Researcher: A tyrosine stands beside a patch of leucines on the helical face of our target, the uncharacterized Escherichia coli protein YjbR.

The target sequence is: MTISELLQYCMAKPGAEQSVHNDWKATQIKVEDVLFAMVKEVENRPAVSLKTSPELAELLRQQHSDVRPSRHLNKAHWSTVYLDGSLPDSQIYYLVDASYQQAVNLLPEEKRKLLVQL

The starting minibinder, 68 residues long, is: MSLAQQESEIVQQIGYLTFFANLLIREAARRGDPAKARQTQRRKRRLLGRKQRRLRRVRRAMRRAANQ

How do they meet?

Modeller: All structures and outcomes here are computed, and none has been measured. The binder's first helix sets Y16, F19 and F20 against that tyrosine, target Y94, while L17, F20 and L24 cover the leucines. Its second helix offers R46 and K51 to the target's acidic E58 and E55.

Researcher: What do the binder mutations S8E and L17I do in the first helix?

Modeller: That candidate comes out behind in the prediction, so the start remains the current lead. Position 8 loses its hydrogen bond to target N105. Isoleucine, which branches nearer the backbone, keeps target E55 and L56 but misses L59. Either loss could matter.

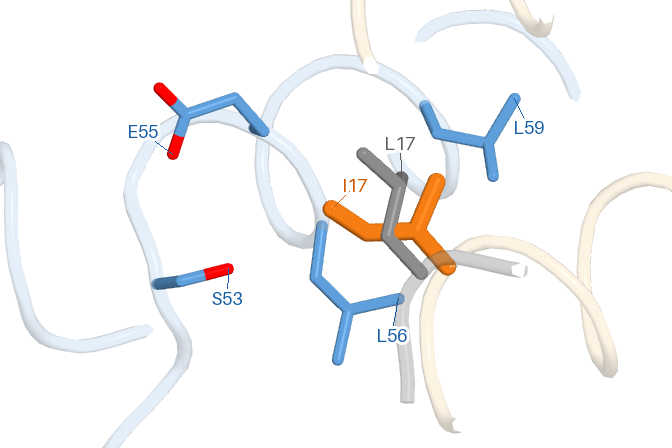
L17I beside target S53, E55, L56 and L59, with the old side chain gray, the new one orange and target residues blue. Dashes in these pictures mark polar contacts in a single prediction; some don't hold up in repeat predictions, and the text doesn't count them.

Researcher: And E9T with E27A, on the same helix?

Modeller: The pair is predicted to be helpful and enters the current lead. E9 only grazes the target, whereas the shorter threonine hydrogen-bonds to N105 there, and binder Q13 gains a bond to target Q102. A27 gives up just a faint touch on target Q91. The added bonds may explain the gain.

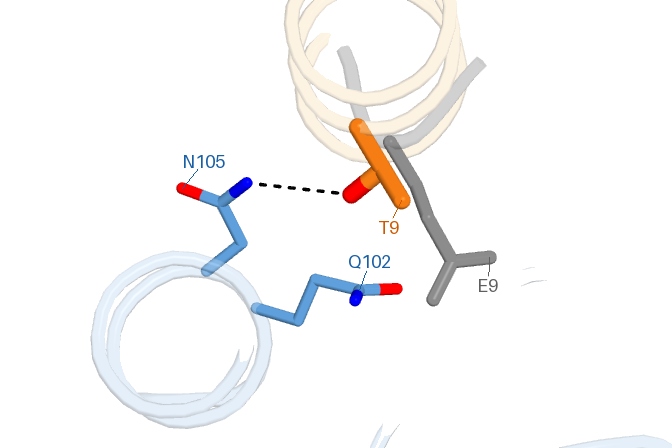
E9T with target Q102 and N105.

Researcher: What about Y16R and R43H, one on each helix?

Modeller: By the model, this candidate is far less likely to bind. R16 still meets target Y94, A98 and Q101, and H43 keeps the bond to target Q62. Elsewhere, binder Q5 loses its bonds to the target backbone and R46 its salt bridge. A positive charge may suit position 16 poorly, though the contacts hardly explain so large a drop.

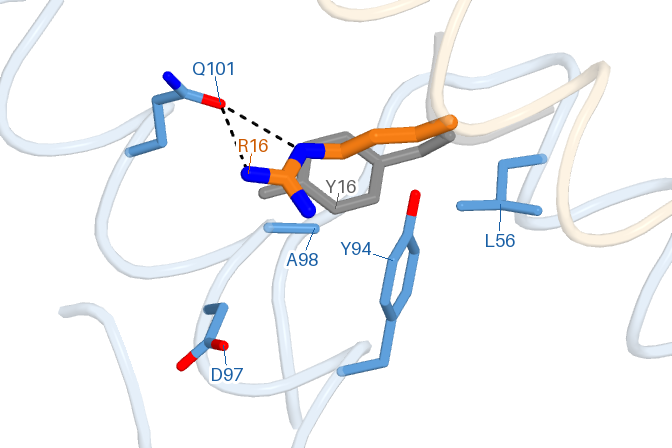
Y16R among target L56, Y94, D97, A98 and Q101.

Researcher: How do F20L and L47H fare?

Modeller: The modelled interaction gets much weaker, and the binder cannot be placed reliably. In the current lead, F20 nestles among target L56, L60, Q91, Y94 and L95, while L47 on the second helix lies against target E55 and L59. Leucine may underfill the first site, and histidine may be too polar for the second.

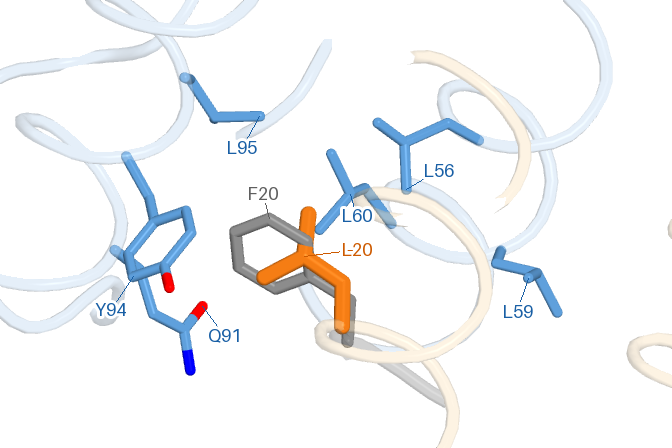
F20L among target L56, L59, L60, Q91, Y94 and L95.

Researcher: Suppose the mutations are L23H and R43N.

Modeller: They are predicted to be harmless, but are not carried forward. H23 keeps the leucine's contact with target Q91 and adds a hydrogen bond. The short N43 gives up arginine's hold on target L59 and Q62, suggesting that this hold is dispensable or compensated.

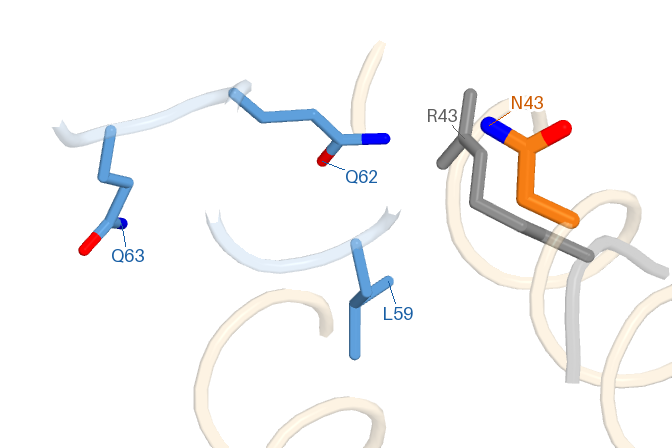
R43N near target L59, Q62 and Q63.

Researcher: What happens with Y16A and F19H, a helical turn apart?

Modeller: The prediction comes out about level, so the current lead stays. Alanine loses most of the ring's contact with target Y94 and A98, and its bond to Q101. H19 still rests on target Y94 and adds a hydrogen bond to Q91, which may offset that.

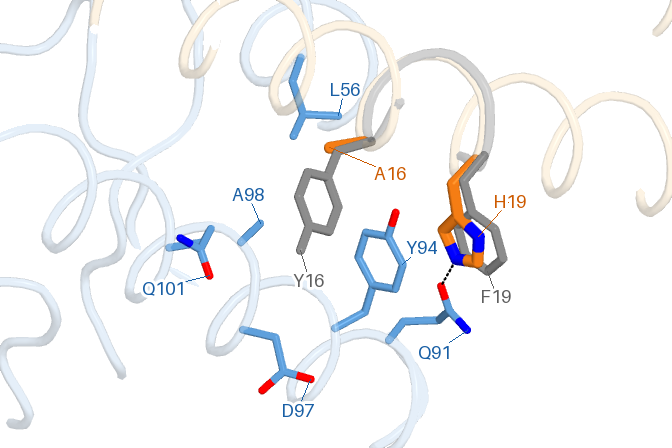
Y16A and F19H with target residues including Q91, Y94, A98 and Q101.

Researcher: And Y16D together with R43Y?

Modeller: This candidate is about as likely to bind, by the model, and is not kept. D16 lets go of target A98 and Q101 but hydrogen-bonds to Y94. Y43 retains target L59 and Q62 and bonds to E58, while binder R46 loses its salt bridge there. The exchanges appear to cancel.

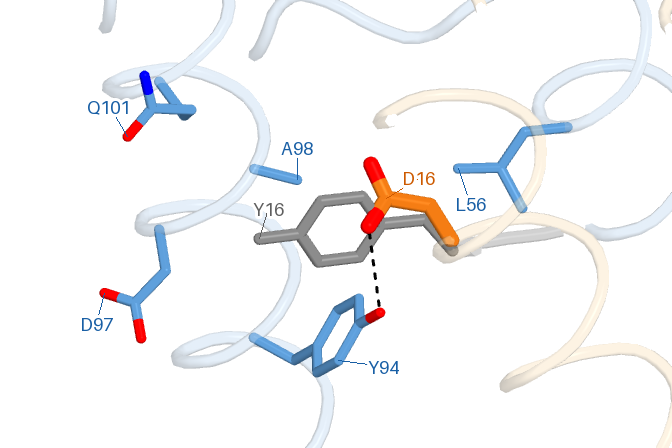
Y16D near target L56, Y94, D97, A98 and Q101.

Researcher: What of Q5V near the N-terminus and T40L on the second helix?

Modeller: They come out slightly ahead in the prediction, and both join the current lead. V5 trades hydrogen bonds to the target backbone for packing against N105. L40 settles against target Q63, which threonine only skims, and binder K36 gains a bond to it. Nonpolar contact with these amide residues may help a little.

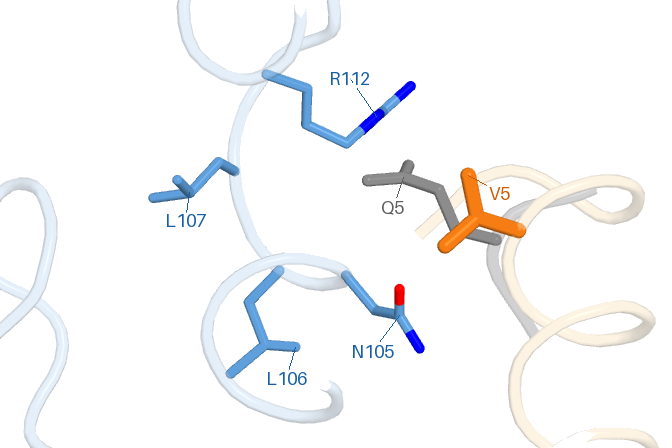
Q5V beside target N105, L106, L107 and R112.

Researcher: How does L40R with L47H compare?

Modeller: It is far inferior by the score, with no dependable placement on the target. Leucines that cover target Q63, E55 and L59 give way to polar side chains, plausibly undoing the second helix's packing.

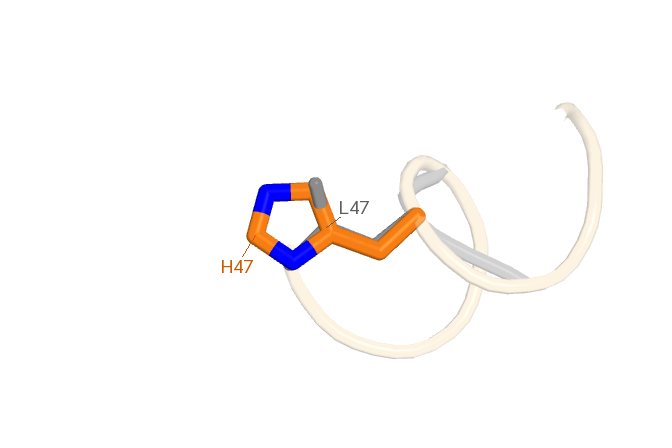
L47H, with the old binder laid onto the new pose and no target residue near enough to draw.

Researcher: And L47H paired with R43T?

Modeller: That pair is predicted to be very harmful. H47 bonds to target E58 but leaves L59, T43 loses arginine's links to target E58 and Q62, and binder L17 slips off target L56 and L59. Every candidate with L47H falls far behind, which points to the histidine, although it never appears alone.

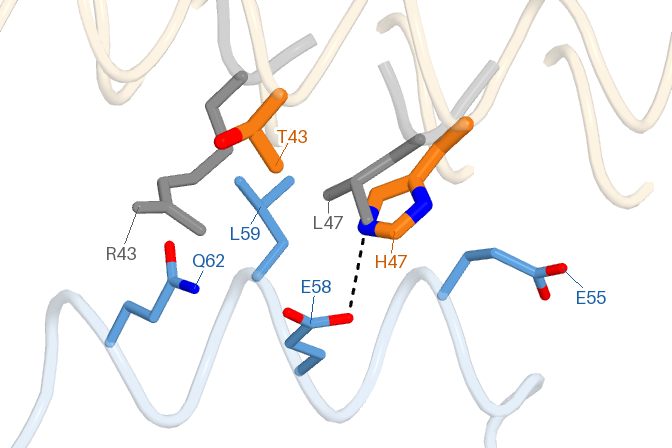
L47H and R43T facing target E55, E58, L59 and Q62.

Researcher: What about exchanging basic residues, with R46K and K51R?

Modeller: The modelled interaction is essentially unchanged, and the current lead stands. R51 preserves the salt bridge to target E55, and K46 loses only a marginal contact with target E58. Either positive side chain seems to serve at 51.

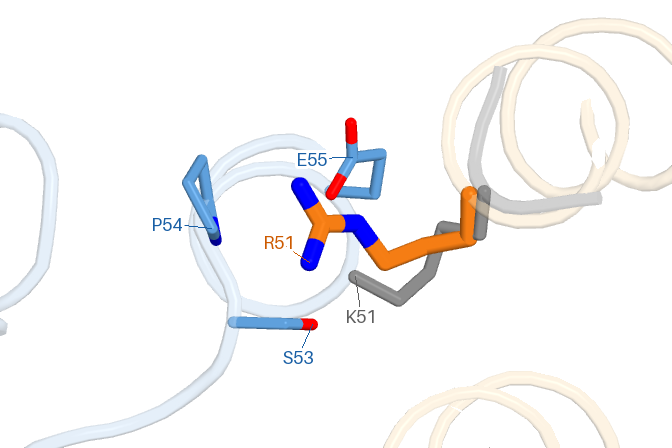
K51R next to target S53, P54 and E55.

Researcher: Where do V5T and Y16R land?

Modeller: Far behind in the prediction. T5 loosens the contact with target N105, while R16 lies against target Y94 and A98 as tyrosine does. Both candidates with R16 drop sharply, so arginine is the likely culprit, though the contacts do not show why.

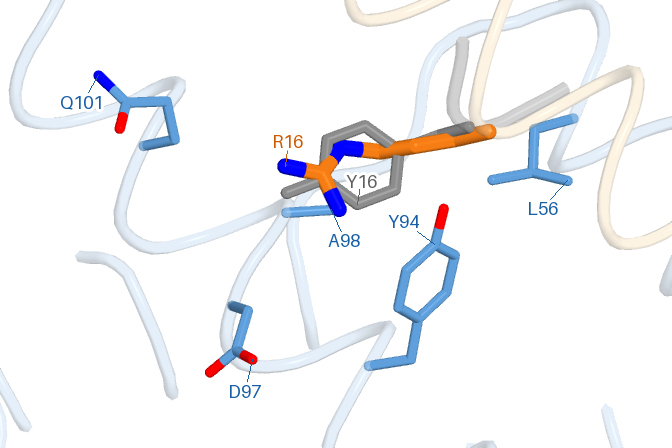
Y16R alongside target L56, Y94, D97, A98 and Q101.

Researcher: And Y16A combined with L40T?

Modeller: The model rates this candidate less likely to bind. The smaller side chains withdraw from target Y94, A98 and Q63, and binder V5, T9 and Q12 lose their hold on target N105. Since Y16A is tolerated alongside F19H, its cost may depend on its neighbours, or L40T may be responsible.

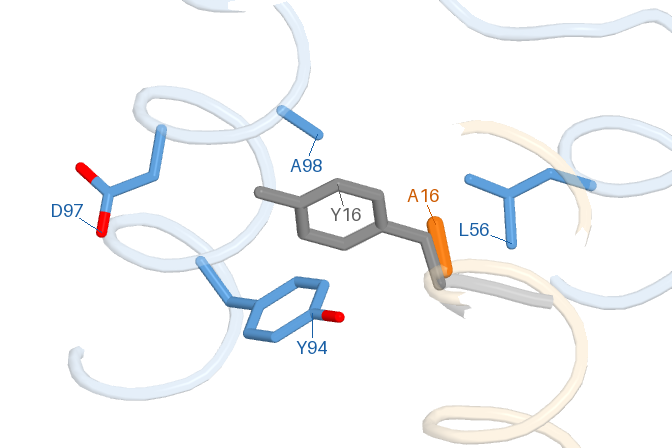
Y16A opposite target L56, Y94, D97 and A98.

Researcher: What do L24A and P34R do?

Modeller: They are predicted to be harmless, without displacing the current lead. A24 keeps target Q63 but no longer reaches L59, so bulk there seems optional. Position 34, on the second helix, makes no lasting target contact as either residue.

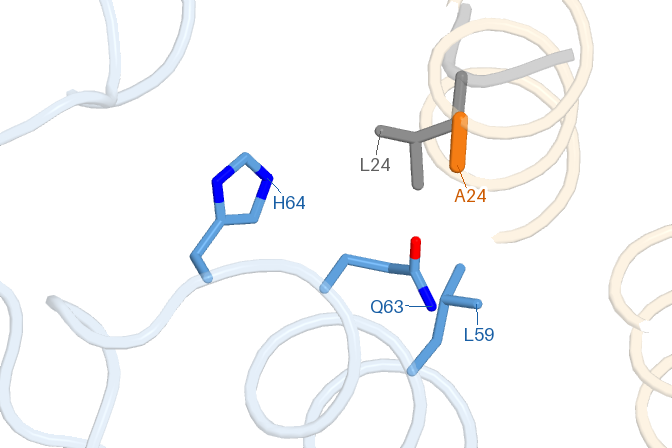
L24A near target L59, Q63 and H64.

Researcher: How about L23N with R43T?

Modeller: This candidate is superior by the score and becomes the current lead. N23 only brushes target Q91, where leucine sits snugly. T43 retreats from target L59 and gives up the salt bridge to E58 and the bond to Q62. These losses do not explain the gain, but R43T's presence here further implicates L47H in their earlier pairing.

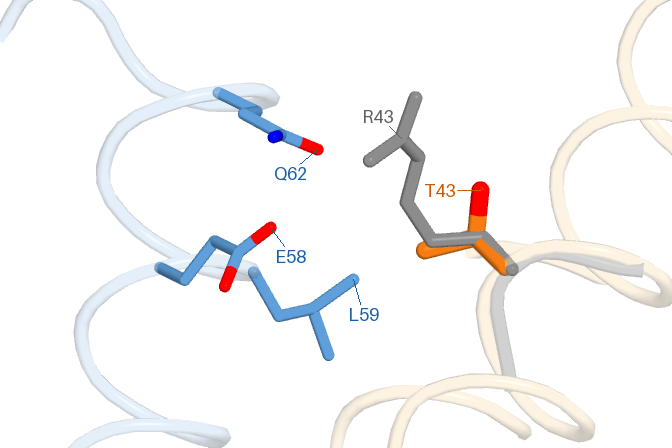
R43T with target E58, L59 and Q62.

Researcher: Which design is best overall?

Modeller: That one, carrying Q5V, E9T, L23N, E27A, T40L and R43T. It comes out far ahead of the start, with a confidently predicted interface.

Its sequence is: MSLAVQESTIVQQIGYLTFFANNLIRAAARRGDPAKARQLQRTKRRLLGRKQRRLRRVRRAMRRAANQ

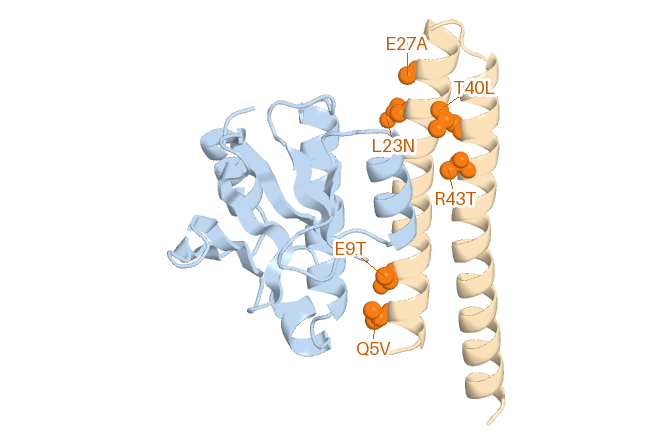
The final complex, with the target pale blue, the binder pale orange and side chains that differ from the start as orange spheres.

Researcher: So what does this target want from a binder?

Modeller: The mutations come in pairs, so individual roles are inferred. The predictions favor a hydrophobic centre, with binder F20 among target L56, L60, Y94 and L95, and leucines at 17 and 47 reaching target L59. Around it, they favor a small hydrogen-bonding residue at 9 for target N105 and, slightly, nonpolar residues at 5 and 40. Basic residues at 46, 50, 51 and 54 complement target E55 and E58, while 23 and 43 can be small and polar.

Tyrosine suits binder position 16, although alanine or aspartate passes in some combinations. The predictions argue most consistently against arginine at 16 and histidine at 47, and give reason for caution over shrinking F20 or combining S8E with L17I.